Researcher: The target is dihydrofolate reductase, an enzyme of folate metabolism, from a gammaproteobacterium.

Target sequence: MEIILIAAVDKNLAIGKNGQIPWKIKEDLKFFKEKTEGTSIIMGRSTFDSIGRPLPNRKNIVMTRSPRNRKGVIEVGSREEALKEASQFSKDINVIGGEYIYKEFLPLASKLLITEIDLIVESADAHFPIWDESSWVEKSRIRSSENSIEFSFVEYVKL

Starting minibinder: MTPRERRYDRLLDQVDRRLRRVQRRARRAARRGGRRGARRARFYERKAAVLRPLRMFLQLAFGMVTEAFMDEVQREHDALD

Backbone model:
Amino acid sequence: MEIILIAAVDKNLAIGKNGQIPWKIKEDLKFFKEKTEGTSIIMGRSTFDSIGRPLPNRKNIVMTRSPRNRKGVIEVGSREEALKEASQFSKDINVIGGEYIYKEFLPLASKLLITEIDLIVESADAHFPIWDESSWVEKSRIRSSENSIEFSFVEYVKL
Amino acid sequence: MTPRERRYDRLLDQVDRRLRRVQRRARRAARRGGRRGARRARFYERKAAVLRPLRMFLQLAFGMVTEAFMDEVQREHDALD
């Protein structure tokens, strides 16, 4: 079992503004699909509500203390329950947000898949947690650009 | 690009453009103020509340969106007319 946090962030680690992804980068959307398809994905309730329906070809696990029998997802009340459900489906477990859920799973993660975008989003209201750089090493970095926006796909692995 | 990928791109662009337009109208109505401004802002915010999950779903499901899912998204988008 490998716990992976996957996120796209601006220069200040912003991941969202007003419940939305503040950029549109097709290469990153493709990367997200390629890394998460066929795996268990763990998200918070607010992230699921922002999507509105289960993402196809992935086991959708939603952390909530107020389950509503949402169709097409597995609702769990704890991190331990989320991992139990997730590990039954896939070896790789992708945590897809939001901010609180990233914070909950960061201590257990062995890999961060971070798309670092050369932007600064004004008045962002959700951020990826700061991680301890002494505990993580950059394994690879692939630079790209789309519509004059520079970004990198970065893999960090835990020491 | 395949015809399915072209349809996906067009649908995402359509939803995105309409969401941006609706959000601008909501902000403009809120700035105008008063009971009328507040009512108009709520009207556009109800539309935005439908469009936001559609945009997010299309973005995160990229490449895995079936024709049936795109039909569903199109119907929800068109129902706002």
């Amino acid at each position: 079992m490998e716990i992976i946090l996957i996120a796209a962030v601006d220069k200040n680690l912003a991941i969202g503004k007003n419940g939305q992804i503040p950029w549109k980068i097709k290469e990153d959307l493709k990367f997200f699909k390629e890394k998460t398809e066929g795996t268990s994905i763990i998200m918070g309730r607010s992230t699921f509500d922002s999507i509105g329906r289960p993402l196809p070809n992935r086991k959708n696990i939603v952390m909530t203390r107020s389950p509503r029998n949402r169709k097409g997802v597995i609702e769990v009340g704890s991190r331990e329950e989320a991992l139990k459900e997730a590990s039954q489906f896939s070896k790789d477990i992708n945590v897809i947000g939001g901010e609180y859920i990233y914070k909950e799973f960061l201590p257990l993660a062995s890999k961060l898949l971070i798309t670092e975008i050369d932007l600064i989003v004004e008045s962002a209201d959700a951020h990826f947690p700061i991680w301890d750089e002494s505990s993580w090493v950059e394994k690879s970095r692939i630079r790209s650009s789309e519509n004059s926006i520079e970004f990198s796909f970065v893999e960090y692995v835990k020491l | 690009m395949t015809p399915r990928e072209r349809r996906y791109d067009r649908l995402l662009d359509q939803v995105d453009r309409r969401l941006r337009r609706v959000q601008r109208r909501a902000r403009r109505a809120a700035r105008r103020g008063g009971r009328r401004g507040a009512r108009r802002a709520r009207f556009y915010e109800r539309k935005a509340a439908v469009l936001r999950p559609l945009r997010m779903f299309l973005q995160l499901a990229f490449g895995m969106v079936t024709e049936a899912f795109m039909d569903e998204v199109q119907r929800e988008h068109d129902a706002l007319d």

What is the site like?

Modeller: It combines nonpolar target residues, including Ile21, Leu29, Phe32, Ile51, Leu55 and Pro56, with polar Gln20 and basic residues such as Lys24, Lys33 and Arg53. The binder meets it mainly through helix 2 and the following loop. Every structure and binding outcome here is a prediction, with nothing measured. Each mutant is made from, and compared with, the best design so far: the baseline.

Researcher: Take Y8L/Q59D/A61Q. Tyr8 in helix 1 has no lasting target contact. In helix 2, Gln59 rests on target Leu29 and Ala61 on target Pro56.

Modeller: This mutant is expected to be a much weaker binder, and no reliable complex emerges. A charge beside target Leu29 or extra bulk against Pro56 could be responsible, but the mutations cannot be separated.

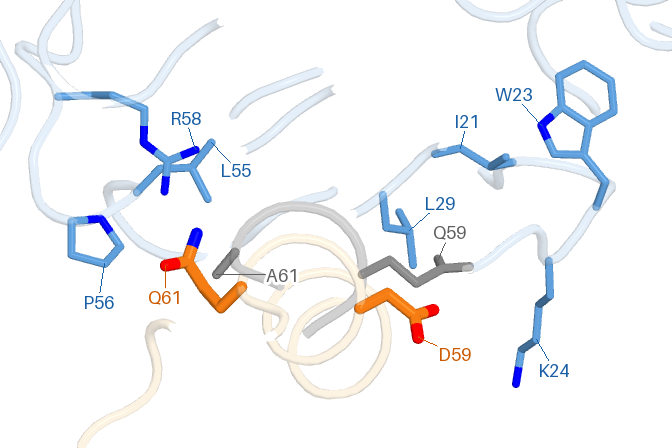
A61Q and Q59D near target Leu29, Leu55 and Pro56, with old side chains gray, new ones orange and target residues blue. Here and below, any dashes link polar atoms that lie close in one sampled model; the text follows the consensus of the predictions, so the two can differ.

Researcher: What about E76Y? Glu76 in helix 3 forms a salt bridge with target Arg53.

Modeller: Predicted binding is about the same, so the baseline stays. Tyr76 finds no regular partner, while binder Asp13 gains a salt bridge to target Lys26. The original bridge seems dispensable, or its loss is offset.

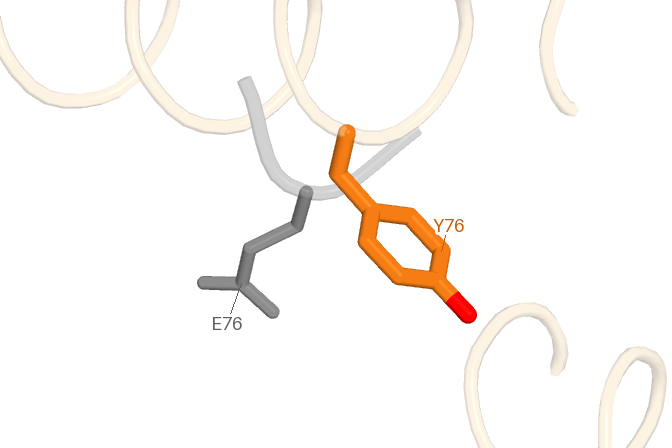
E76Y, with the old binder laid onto the new pose and no target residue near enough to draw.

Researcher: In F57Y/A61L/F62T, Phe57 of helix 2 starts against target Ile51, Arg53, Leu55 and Pro56. Ala61 also touches Pro56, and Phe62 in the loop lies on target Leu29 and Lys30.

Modeller: The modelled interaction gets weaker. Tyr57 hydrogen-bonds to the backbone of target Pro54 but loses Pro56, which Leu61 still touches. Thr62 keeps only target Leu29, and binder Arg20 comes near the like charge of target Lys24. Reduced nonpolar packing may contribute, though no single mutation can be blamed.

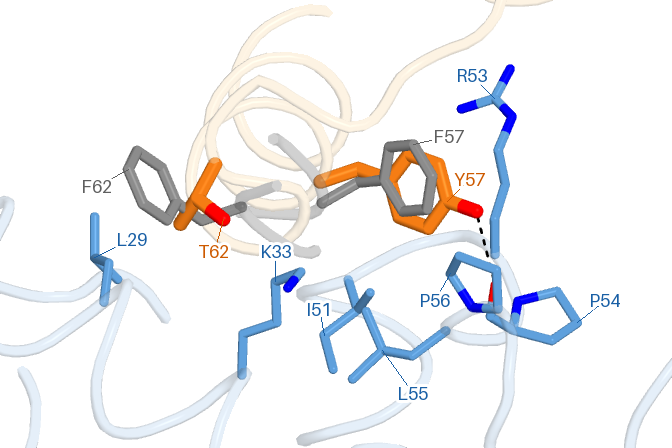
F57Y and F62T with target Leu29, Ile51, Arg53, Pro54, Leu55 and Pro56.

Researcher: D16H/P53L/E72I involves all three helices. Asp16 grazes target Lys24, Pro53 skims the target from Asp49 to Gly52, and Glu72 just reaches target Arg53.

Modeller: It is predicted to diminish binding sharply, leaving no trustworthy pose. Such faint contacts hardly explain that. Removing two acids near basic residues might matter, as might a leucine crowding the space around binder Pro53.

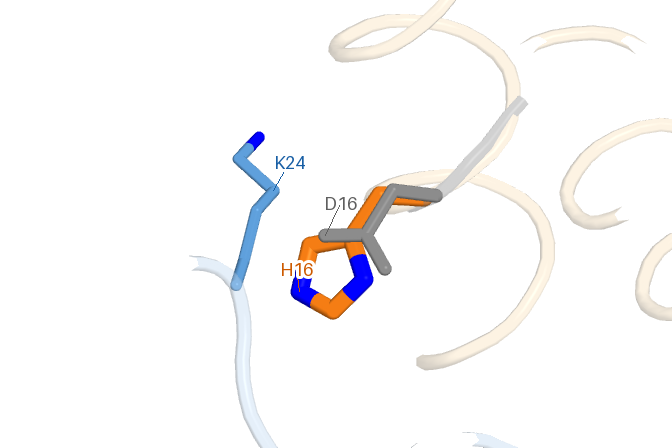
D16H beside target Lys24, with the mutant laid onto the baseline pose.

Researcher: And M56S? Met56 in helix 2 nestles among target Gln20, Ile21, Ser50 and Ile51.

Modeller: It is inferior by the score. Ser56 hydrogen-bonds to target Gln20 and the Ser50 backbone and still touches Ile51, but binder Phe57 and Leu60 both lose that isoleucine. Apparently the new bonds cannot replace a larger nonpolar side chain, which may also help seat its neighbours.

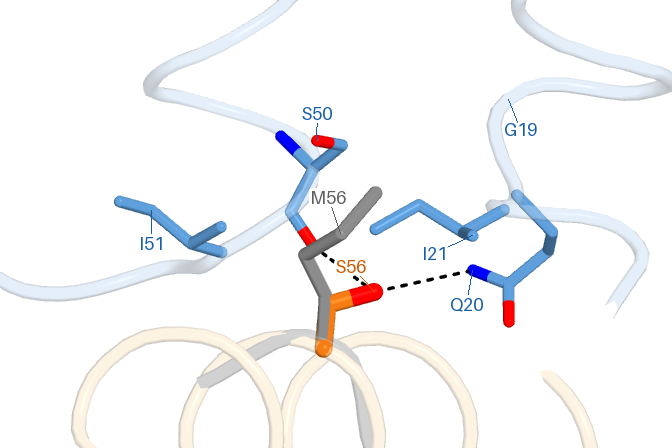
M56S among target Gln20, Ile21, Ser50 and Ile51.

Researcher: How does R55Q fare? Arg55 in helix 2 hydrogen-bonds to target Gln20 and the backbone of target Ile21.

Modeller: The modelled interaction is essentially unchanged, and Arg55 stays. Gln55 keeps only the Gln20 bond. Binder Gln23 gains a bond to that same residue, Arg52 loses its backbone bond there, and Phe62 reaches target Lys26. This polar edge seems to accept alternative arrangements.

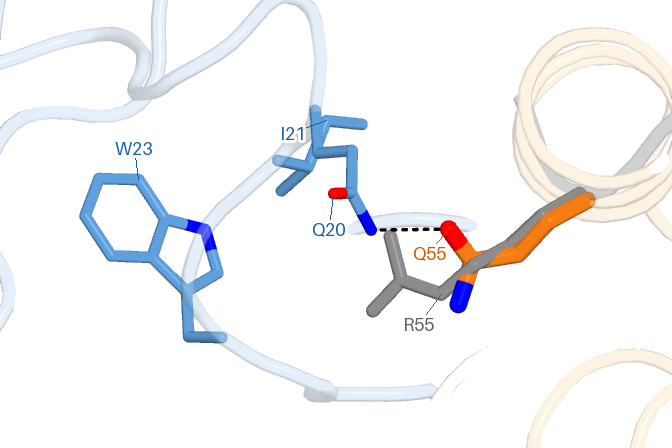
R55Q with target Gln20, Ile21 and Trp23.

Researcher: Consider R52K/V73I/E76R. Arg52 in helix 2 leans on target Gln20 and bonds to it through the backbone. In helix 3, Val73 brushes target Arg53, the salt-bridge partner of Glu76.

Modeller: Expected binding is comparable, so none is kept. Lys52 retains the packing without the bond, Ile73 has no persistent contact, and Arg76 puts positive charge near target Arg53. Binder Asp13 again pairs with target Lys26, perhaps compensating for the charge reversal.

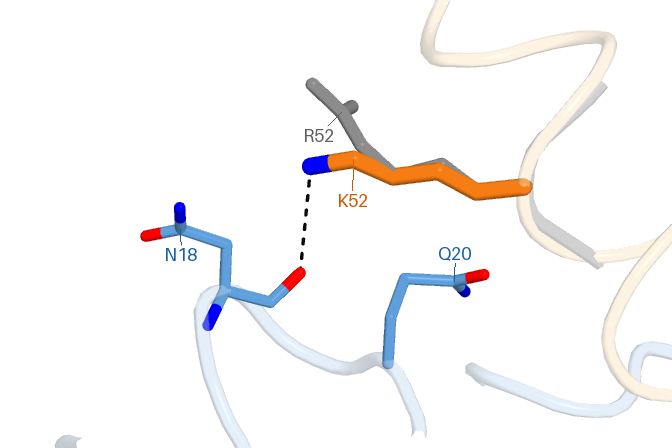
R52K next to target Asn18 and Gln20.

Researcher: What does F62L do? The loop's Phe62 covers target Leu29 and Lys30.

Modeller: It is level by the score, and the baseline holds. Leu62 keeps both contacts and adds target Lys33, while binder Arg52 loses its backbone bond to target Gln20. Lysines have long hydrocarbon stems, which leucine can probably cover about as well as phenylalanine.

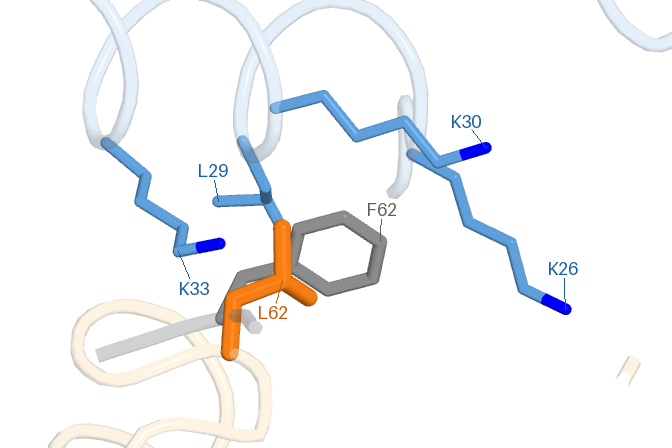
F62L against target Lys26, Leu29, Lys30 and Lys33.

Researcher: M64P is in the same loop. Met64 touches target Lys33, Glu37, Pro56 and Asn57.

Modeller: This is predicted to boost binding greatly and becomes the baseline. Pro64 itself makes no sustained contact, but binder Phe62 gains packing on target Lys26 and a backbone hydrogen bond to Lys33. Proline restricts the backbone, so it may hold the loop in a shape that seats Phe62 better. The gain comes despite binder Asp13 losing its bridge to target Lys24, Arg20 approaching that lysine, and Arg52 losing its backbone bond to target Gln20.

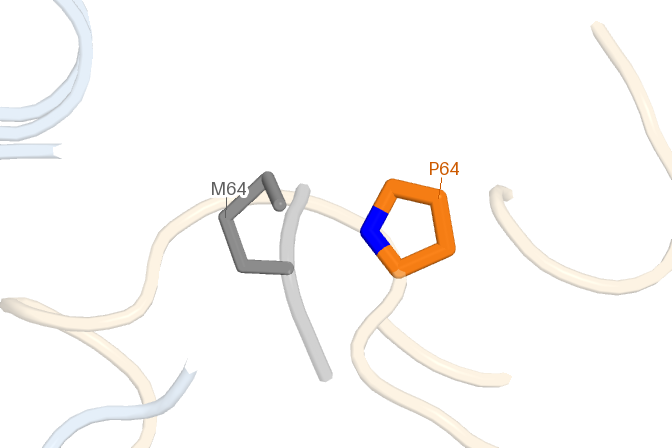
M64P, with the old binder laid onto the new pose and no target residue within drawing range.

Researcher: With Pro64 in place, what about L60F? Leu60 in helix 2 sits against target Phe32, Ile51 and Leu55.

Modeller: The modelled interaction gets far weaker. Phe60 keeps those partners and adds target Ile21 and a backbone bond to Arg58, and binder Asp13 regains target Lys24. However, binder Met56 loses target Gln20, and Phe62 loses its bond to target Lys33. The ring may be too bulky, displacing its neighbours even as it gains contacts.

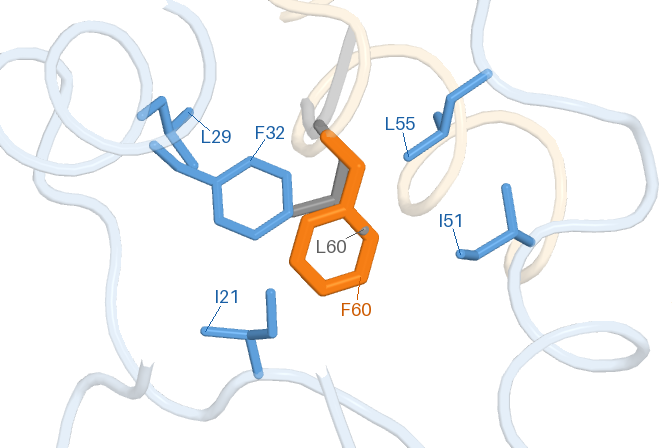
L60F amid target Ile21, Leu29, Phe32, Ile51 and Leu55.

Researcher: L54Y/M56Q/F57Q lies wholly in helix 2. Leu54 hardly touches target Arg53. Met56 and Phe57 share target Ile51, with Met56 extending to Ile21 and Phe57 to Leu55 and Pro56.

Modeller: A much weaker binder is expected, with no dependable pose. Two polar amides probably suit this greasy surface poorly, in keeping with M56S, though Tyr54 could contribute.

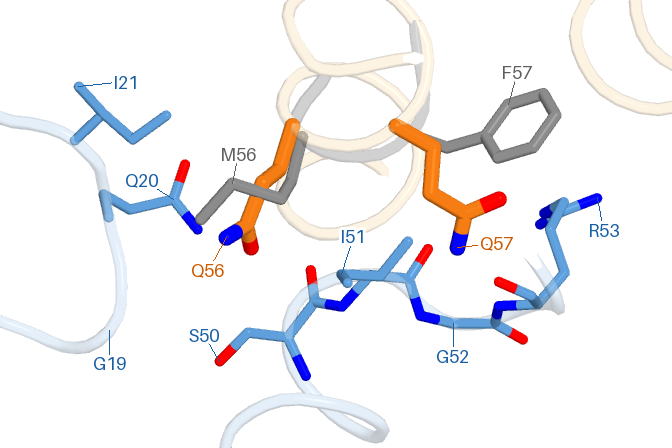
M56Q and F57Q near target Gln20, Ile21, Ser50, Ile51 and Arg53, with the mutant laid onto the baseline pose.

Researcher: And R52F/Q59D/F62W? Binder Arg52 contacts target Gln20, and Gln59 contacts target Leu29. Phe62 now spans target Lys26, Leu29, Lys30 and Lys33, with its backbone bond to the last.

Modeller: It is far inferior by the score, and its placement is uncertain. Both mutants containing Q59D lose a credible pose, suggesting that aspartate is unwelcome beside target Leu29. It never appears alone, though, and either new aromatic ring might fit badly.

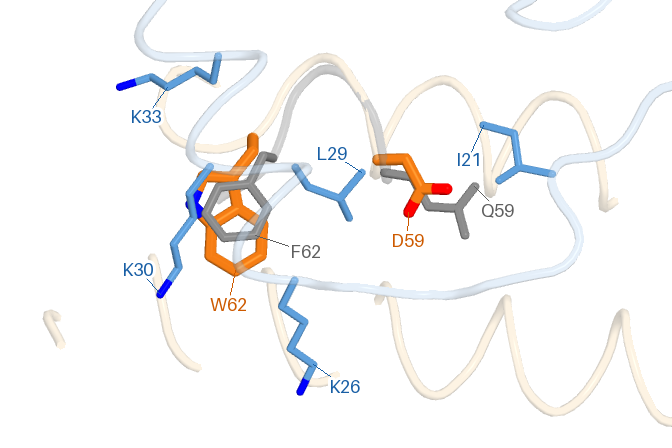
F62W and Q59D with target Ile21, Lys26, Leu29, Lys30 and Lys33.

Researcher: What happens with R4S/L54Q/V73I? Arg4 in helix 1 has no regular target partner, while Leu54 and Val73 only skirt target Arg53.

Modeller: The mutant is expected to be a stronger binder, and all three mutations enter the baseline. Ser4 makes no steady contact and Gln54 remains marginal, but Ile73 now presses on target Arg53, and binder Phe69 gains target Pro54. Closer packing by helix 3 may help. Still, V73I brought no gain in its earlier combination, so the credit remains unassigned.

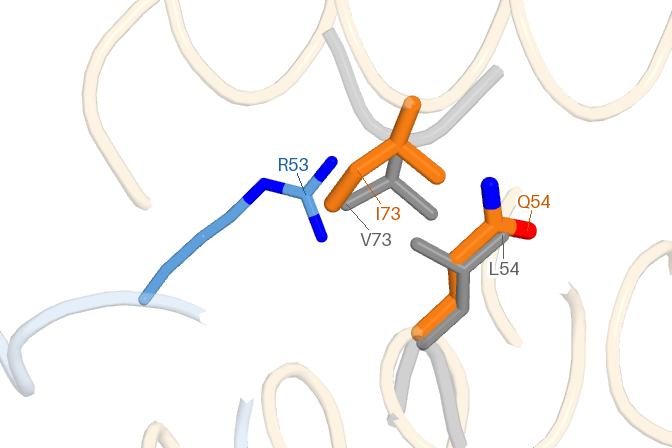
V73I and L54Q near target Arg53.

Researcher: I73Y changes that helix 3 position again, where isoleucine now lies against target Arg53.

Modeller: It is predicted to diminish binding greatly. Tyr73 keeps the packing and adds a hydrogen bond to that arginine. Binder Asp13 pairs with target Lys24 as Arg20 moves away, and Gln59 reaches target Ile21. Yet binder Phe69 loses target Pro54, and Phe62 loses packing on target Lys33. The larger ring may shift the binder, at a cost the new contacts cannot repay.

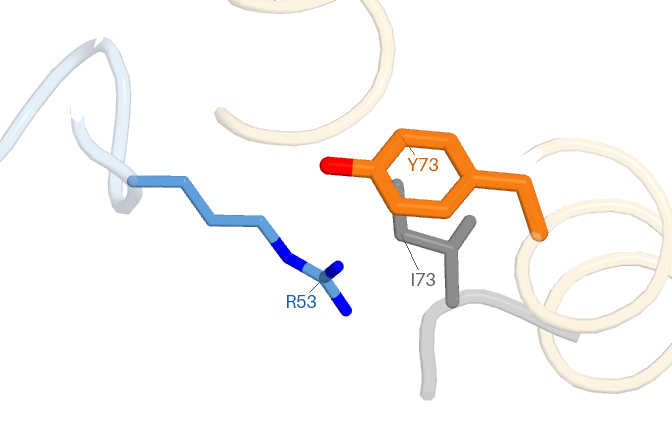
I73Y beside target Arg53.

Researcher: How about M56L/V65P/F69D? Met56 still meets target Gln20, Ile21, Ser50 and Ile51. Val65 in the loop grazes target Pro56, and Phe69 in helix 3 rests on target Arg53 and Pro54.

Modeller: This one is superior by the score and becomes the baseline. Leu56 keeps all those partners except Gln20, Pro65 only brushes target Pro56, and Asp69 scarcely reaches target Arg53. Leucine preserves nonpolar packing, a second proline may stiffen the loop, and aspartate may suit the nearby positive charge, but none is isolated.

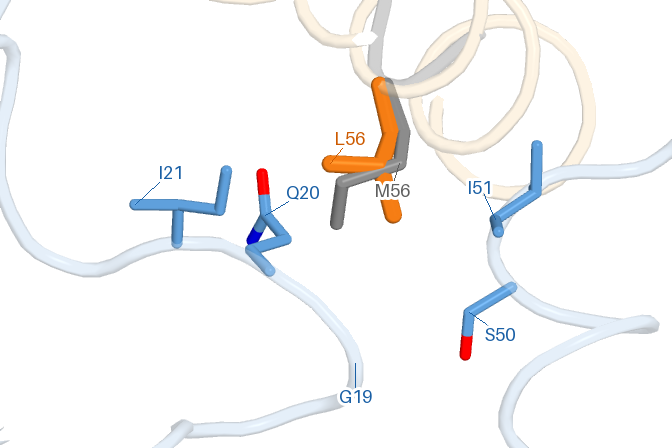
M56L with target Gln20, Ile21, Ser50 and Ile51.

Researcher: And Q23E? Gln23 in helix 1 makes only glancing contact with target Gln20.

Modeller: Predicted binding hardly moves, so Gln23 stays. Glu23 has no stable partner, suggesting that this position contributes little.

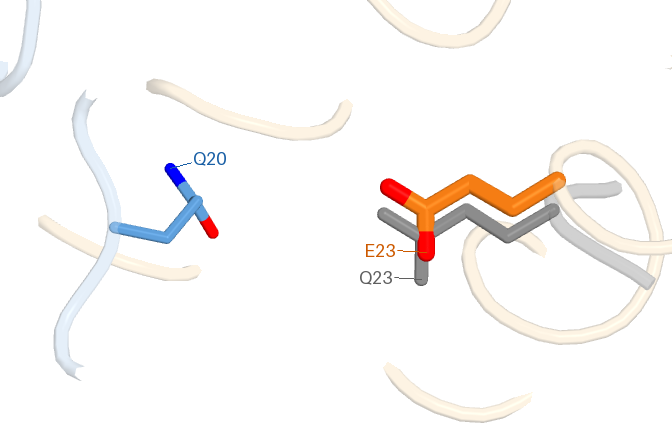
Q23E near target Gln20.

Researcher: Which design is best overall?

Modeller: The one carrying R4S/L54Q/M56L/M64P/V65P/F69D/V73I. It is expected to be a far stronger binder than the start, and its interface is predicted with confidence.

Final sequence: MTPSERRYDRLLDQVDRRLRRVQRRARRAARRGGRRGARRARFYERKAAVLRPQRLFLQLAFGPPTEADMDEIQREHDALD

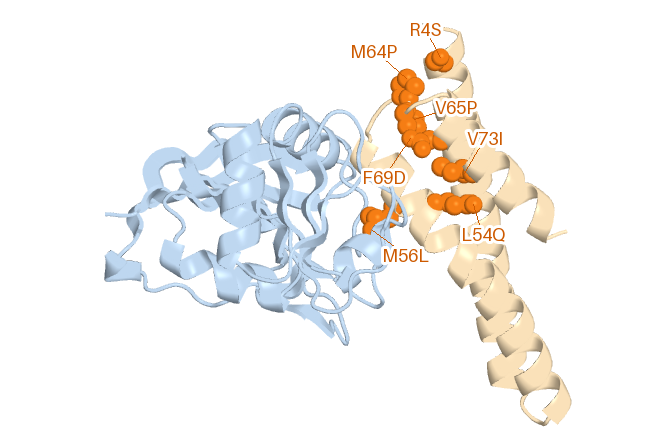
The whole final complex, with the target pale blue, the binder pale orange and side chains that differ from the start as orange spheres.

Researcher: So what does this target want from a binder?

Modeller: The predictions favor a closely fitted nonpolar core: binder Leu56, Phe57, Leu60 and Ala61 against target Ile21, Phe32, Ile51, Leu55 and Pro56. They favor phenylalanine or leucine at binder position 62, over target Leu29 and the neighbouring lysines, and proline at 64, the clearest single gain, probably through loop shape.

At the rim, the best model has binder Arg55 hydrogen-bonded to target Gln20, Asp16 paired with target Lys24, and Glu72, Ile73 and Glu76 around target Arg53. Positions 55 and 76 tolerate substitution.

The predictions argue against a small polar residue at binder position 56, phenylalanine at 60 and tyrosine at 73. Less certainly, they disfavor polar replacements at 57 and aspartate at 59. An added hydrogen bond appears to be a poor trade here whenever it disturbs the surrounding packing.